Biochemist: The target, a thioredoxin domain-containing protein from Pseudomonas, has a single histidine in this sequence, on a helix facing our nanobody. Here are both chains.

Target: MSVITIDDETFTVEVHQSKIPVVLAFISDNKASGRMKDVLDELAQDLGGKVKVAQKKFEATGMLEKNYDVQSAPTTLLIQTETVVGQYSSDWFKNKIESSLNL

Starting nanobody: EVQLVESGGGLVQAGGSLRLSCAASGFTISSKIMYWYRQAPGKEREWVAAIWGDGRTSYADSVKGRFTISRDNSKNTVYLQMNSLKPEDTAVYYCNVMAIPRPGIASEYWGQGTQVTVSS

Structural biologist: Every structure and outcome here is a computed prediction, unconfirmed by experiment. Numbering is sequential along each chain, and mutations are always the nanobody's. The target's histidine, H16, meets nanobody Y35, Y37, N96 and M98. CDR2 covers the target's D8, F11, M63 and L64, while CDR3 pairs backbones with its strand at L78 and Q80.

Biochemist: What does the first step, S31L/N96R, do?

Structural biologist: It is predicted to be severely damaging. S31 in CDR1 only grazes the target, while N96 in CDR3 hydrogen-bonds to target H16. Arginine may be too long for that spot, but the variant has no reliable placement, and either mutation could be responsible.

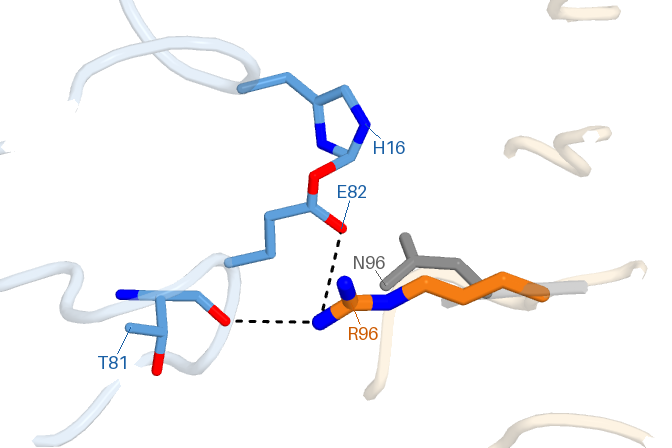
N96R beside target H16, T81 and E82, with the old side chain gray, the new one orange and target residues blue. Only one of the repeated predictions is pictured each time, with dashes for its possible hydrogen bonds; the text counts only contacts that most of the models share.

Biochemist: And Y35M/R102S?

Structural biologist: That is a poorer predicted binder, with an uncertain pose. Y35 in CDR1 rests against target T12 and H16 and hydrogen-bonds to T12, whereas R102 in CDR3 has no lasting contact. Losing the ring and hydroxyl is the likelier cause.

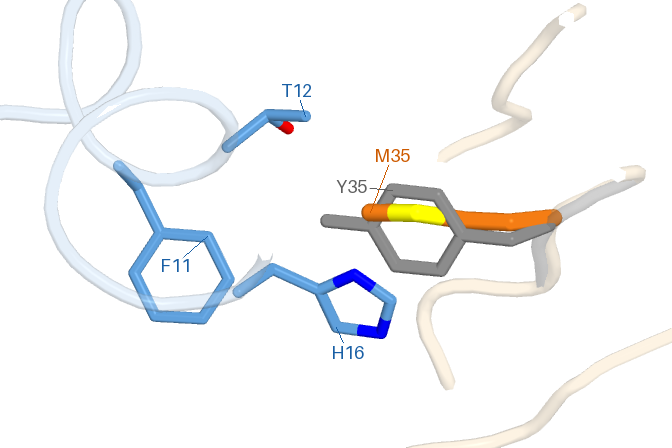
Y35M, laid onto the earlier pose, near target F11, T12 and H16.

Biochemist: What about Y35Q alone?

Structural biologist: It underperforms badly in silico, and no dependable pose emerges. Glutamine can still form hydrogen bonds, so polarity alone seems insufficient. The target's helix probably needs tyrosine's reach and broad, flat surface.

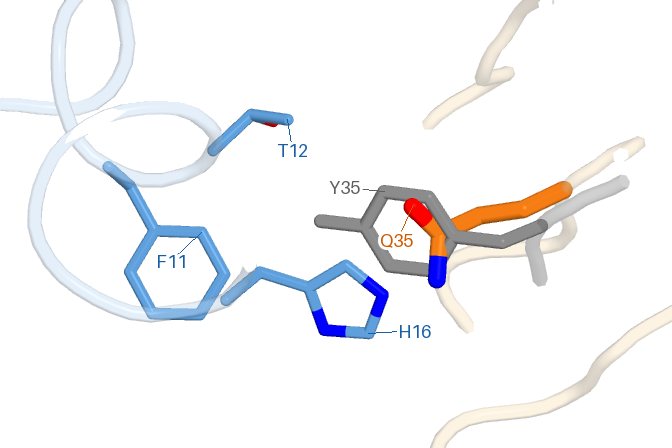
Y35Q with target F11, T12 and H16.

Biochemist: Next is R56H/A106D.

Structural biologist: The pair is expected to hurt greatly, leaving the placement unresolved. R56 in CDR2 has a salt bridge to target D8, which a shorter, mostly neutral histidine would struggle to keep. A106 in CDR3 nestles against target Y68 and I79, an unwelcoming place for a charge. Either could explain it.

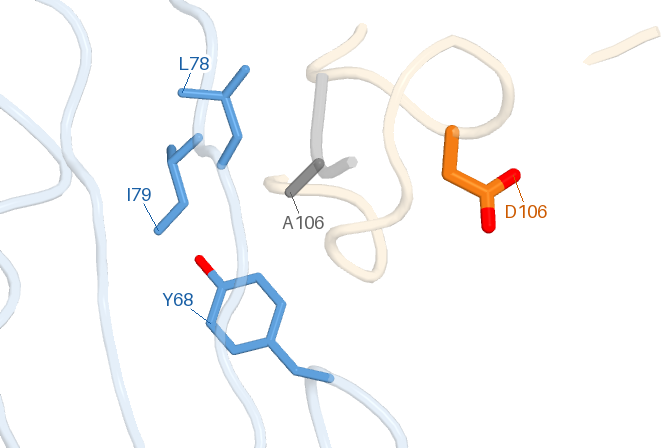
A106D, laid onto the earlier pose, near target Y68, L78 and I79.

Biochemist: How does E108N fare?

Structural biologist: It is predicted to be advantageous and becomes the current lead. The CDR3 glutamate only brushes target H16, Q80 and T81, while asparagine hydrogen-bonds to H16. Removing a negative charge near target E82 may also help. Elsewhere, nanobody W47, M98 and R102 gain contacts with target Q17, Y68 and S90, respectively.

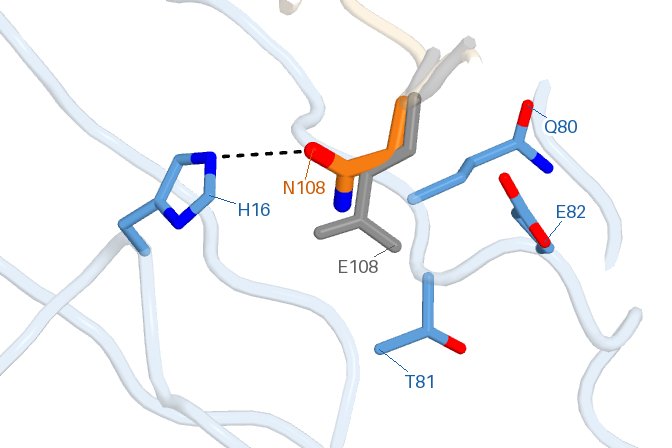
E108N among target H16, Q80, T81 and E82.

Biochemist: With N108 carried forward, what about Y35R/S107T?

Structural biologist: It is a far poorer predicted binder and cannot be placed reliably. S107 in CDR3 merely skims target Q80, so suspicion falls on replacing the tyrosine. Like methionine and glutamine, arginine offers a flexible chain where an aromatic ring lay against the helix.

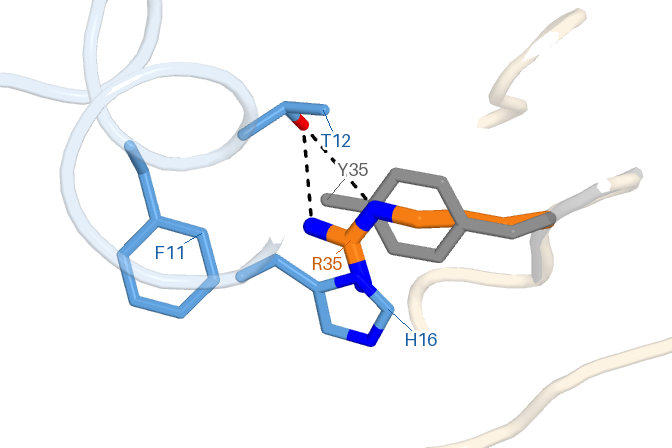
Y35R with target F11, T12 and H16.

Biochemist: And I100V/S107F, both in CDR3?

Structural biologist: They are predicted to be tolerated, without displacing the current lead. Valine keeps isoleucine's contact with target Y68, and phenylalanine only grazes target Q80 and S90, so its ring finds little to cover. Contacts gained and lost elsewhere appear to balance.

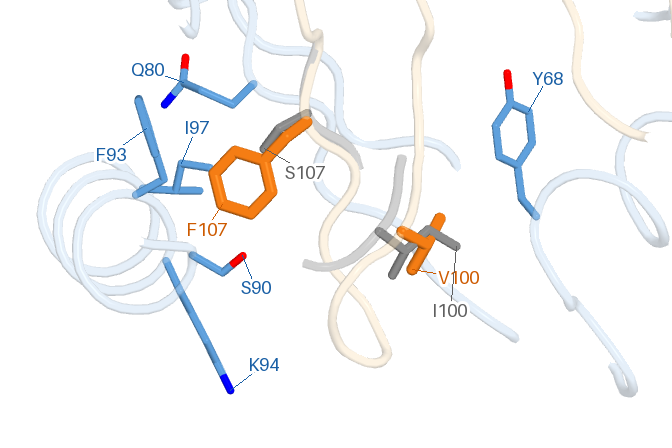
I100V/S107F, with the old binder laid onto the new pose, near target Y68, Q80 and S90.

Biochemist: What happens with N96Y/I100V?

Structural biologist: This combination is expected to hurt badly. Y96 bonds to the backbone of target E82 instead of to H16, and the pose shifts. Nanobody V100 loses its hold on target Y68, and Y35 loses target T12. Since valine was tolerated in the previous step, the bulky tyrosine is the likelier culprit.

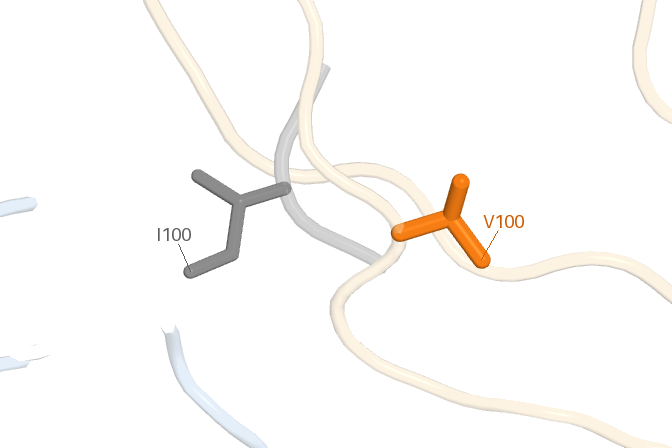
I100V, with the old binder laid onto the new pose and no target residue close enough to draw.

Biochemist: And N108K?

Structural biologist: It makes no real difference in silico, so N108 stays. Lysine lies against target H16 and hydrogen-bonds to the backbones of H16 and S18. Neutral and positive side chains both seem comfortable here, consistent with the original negative charge being a drawback.

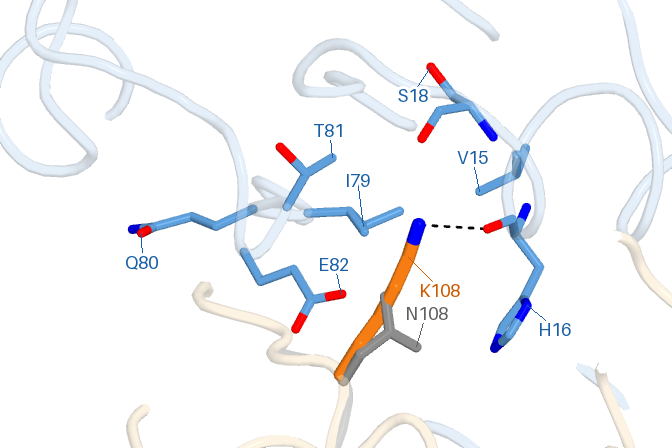
N108K near target H16, S18 and E82.

Biochemist: Then comes W52V/A106S.

Structural biologist: That is predicted to be highly damaging, with no trustworthy pose. W52 in CDR2 spans target D8, F11, M63 and L64, a largely hydrophobic patch that valine is probably too small to cover. Serine also brings a hydroxyl to alanine's nonpolar site, so the blame may be shared.

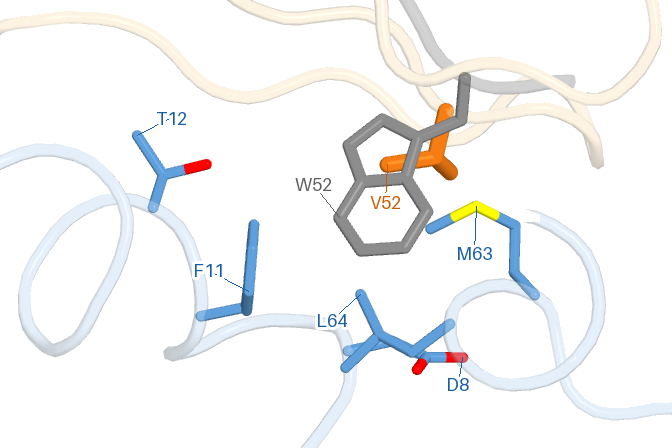
W52V with target D8, F11, T12, M63 and L64.

Biochemist: What about N96Y/N108D?

Structural biologist: It heavily underperforms the current lead in silico, and its placement is uncertain. Both asparagines hydrogen-bond to target H16, and both are replaced. I suspect crowding at position 96, perhaps compounded by a negative charge returning to 108.

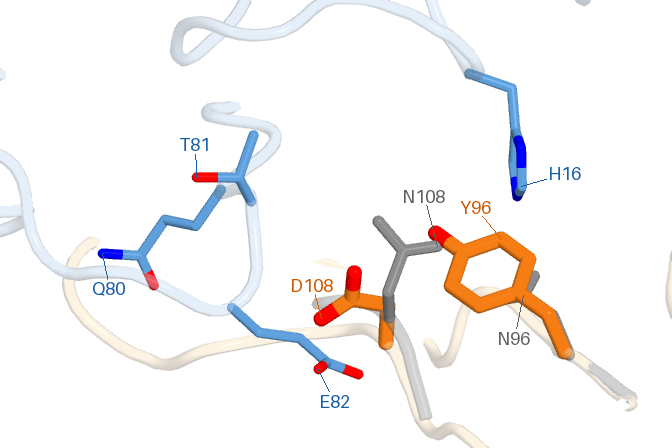
N96Y/N108D, laid onto the earlier pose, near target H16, Q80, T81 and E82.

Biochemist: And I100Y on its own?

Structural biologist: It is predicted to be tolerated but is not carried forward. Tyrosine keeps the contact with target Y68, bonds to its backbone and reaches D69, while nanobody R102 loses its bond to target S90. The position seems to accept several sizes, and extra contacts need not mean a gain.

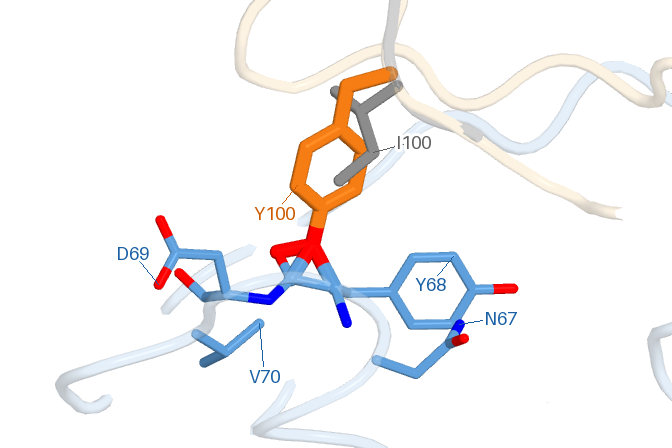
I100Y beside target N67, Y68, D69 and V70.

Biochemist: How about S31T/G53P?

Structural biologist: This is a better predicted binder, and both mutations join the current lead. The serine in CDR1 and glycine in CDR2 hardly reach the target. Threonine now leans on target K66, and proline on M63 and K66. Their added carbons plausibly suit methionine and lysine's hydrocarbon stem, and proline may stiffen the loop, though neither mutation is isolated.

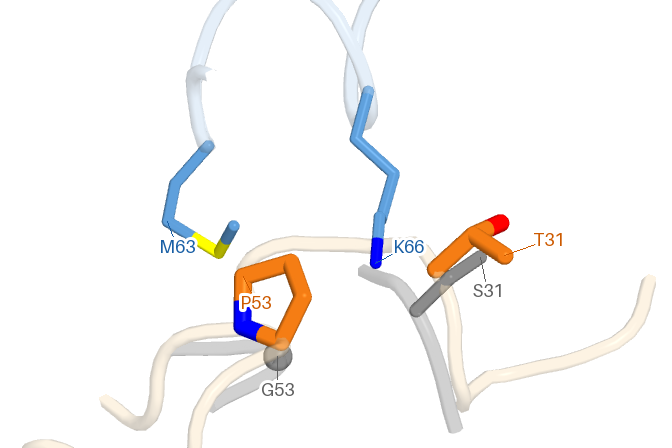
S31T/G53P against target M63 and K66.

Biochemist: Next, Y35G/A106L?

Structural biologist: They are expected to hurt severely, and no convincing pose remains. Glycine removes the whole side chain that met target T12 and H16. Leucine adds bulk where nanobody A106 sits close to target Y68 and I79, and might push apart the backbone pairing with L78 and Q80.

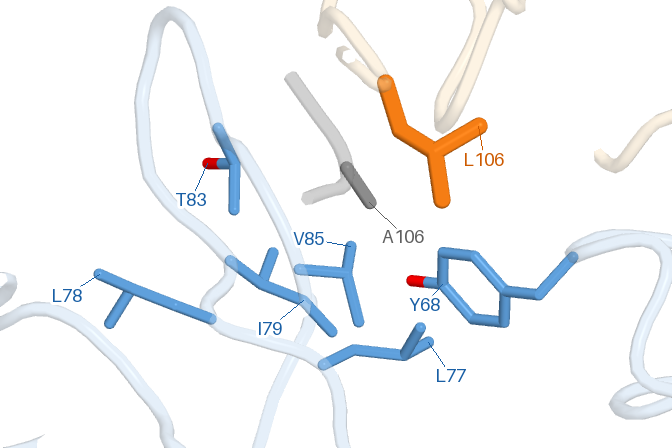
A106L near target Y68, L78 and I79.

Biochemist: And R56N/R102Y?

Structural biologist: The result is a much poorer predicted binder. In the current lead, R56 forms a salt bridge with target D8, and R102 now forms one with target D91. Neither replacement keeps a steady contact. These acidic sites appear to favor long, positive partners, although the two losses cannot be separated.

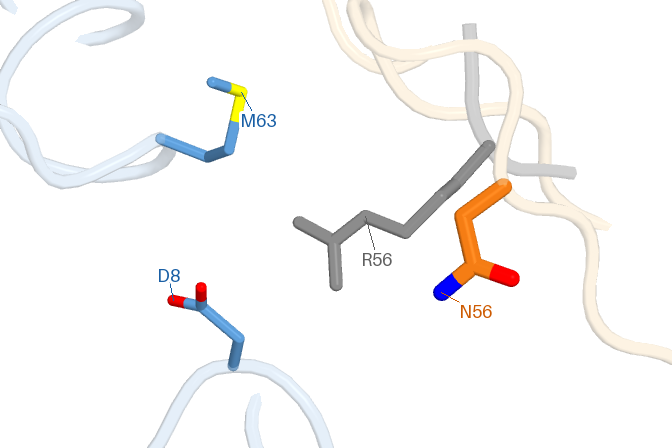
R56N near target D8 and M63.

Biochemist: What does D54Y do in CDR2?

Structural biologist: It underperforms in silico. Tyrosine keeps aspartate's contact with target M63 and adds K66, but nanobody R56 leaves target D8 for E9 and M63, and nanobody K32 stops resting against target N67. The larger ring seems to cost its neighbors more than it gains.

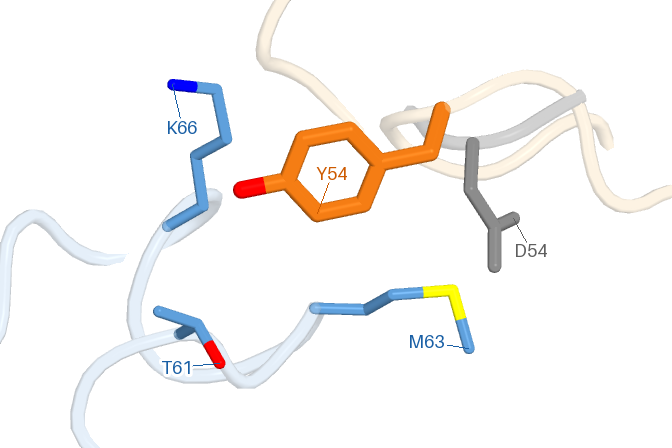
D54Y near target T61, M63 and K66.

Biochemist: And M98N/I105L, both in CDR3?

Structural biologist: They are expected to help, and both enter the current lead. Methionine lay against target H16, Y68 and I79. Asparagine keeps only Y68 of those but hydrogen-bonds to it, and its backbone bonds to target N67. Leucine retains isoleucine's contacts with target Q80 and S90 and adds L78. The gain could come from polar anchoring, a closer hydrophobic fit, or both.

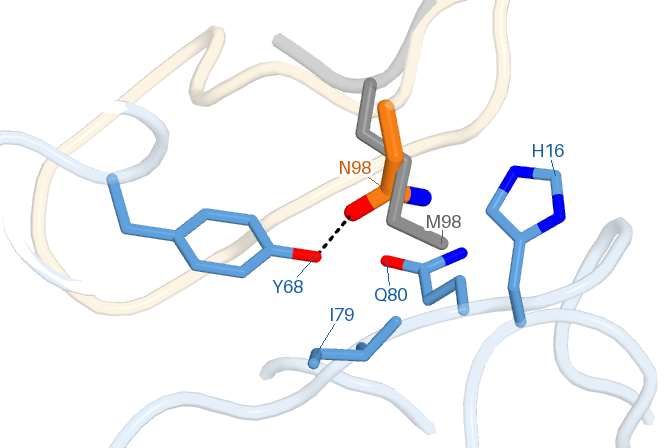
M98N among target H16, Y68, I79 and Q80.

Biochemist: What about A99L/S107Q?

Structural biologist: The pair is neutral in silico and is left behind. Neither alanine nor leucine at CDR3 position 99 steadily touches the target, and glutamine skims target Q80 just as serine does. Nanobody I100 picks up target L77, without evident benefit.

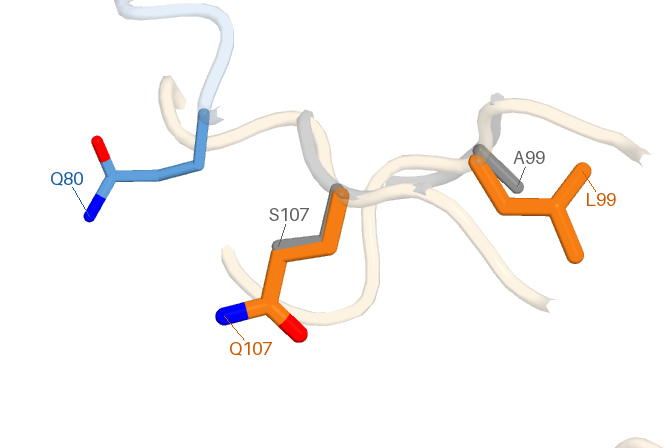
A99L/S107Q with target Q80.

Biochemist: And P53H/L105D?

Structural biologist: That step is predicted to be very damaging. Histidine still touches target M63 and K66, but aspartate trades leucine's contacts with target L78, Q80 and S90 for a hydrogen bond to S90. Losing that hydrophobic cover seems the likelier cause, though losing proline's rigidity may contribute.

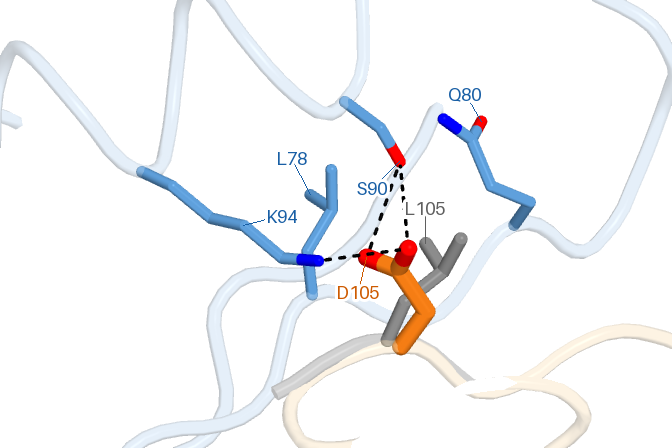
L105D near target L78, Q80, S90 and K94.

Biochemist: Which design is best overall?

Structural biologist: The one carrying S31T/G53P/M98N/I105L/E108N, a far better predicted binder than the start, with a confidently modelled interface.

Final nanobody: EVQLVESGGGLVQAGGSLRLSCAASGFTISTKIMYWYRQAPGKEREWVAAIWPDGRTSYADSVKGRFTISRDNSKNTVYLQMNSLKPEDTAVYYCNVNAIPRPGLASNYWGQGTQVTVSS

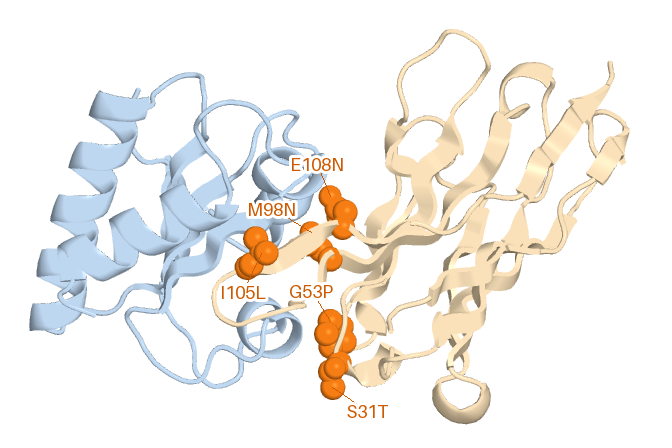
The final complex, with the target pale blue, the nanobody pale orange and side chains that differ from the start as orange spheres.

Biochemist: So what does this target want from a binder?

Structural biologist: The predictions favor aromatic cover on its helices, with nanobody Y35 against target T12 and H16, and W52 over F11, M63 and L64. Around target H16, they favor hydrogen-bonding partners: Y37, a compact N96, and asparagine or lysine at 108. They also favor R56 facing target D8, and modest side chains, T31 and P53, against target M63 and K66.

In CDR3, the favored arrangement has N98 bonded to target Y68, a hydrophobic L105, and a small A106 where the backbones pair. Nanobody positions 99, 100 and 107 look permissive. The predictions argue against replacing Y35, adding bulk at 54 or 96, and putting acids at 105, 106 or 108, or shrinking W52, though many of those warnings rest on paired mutations.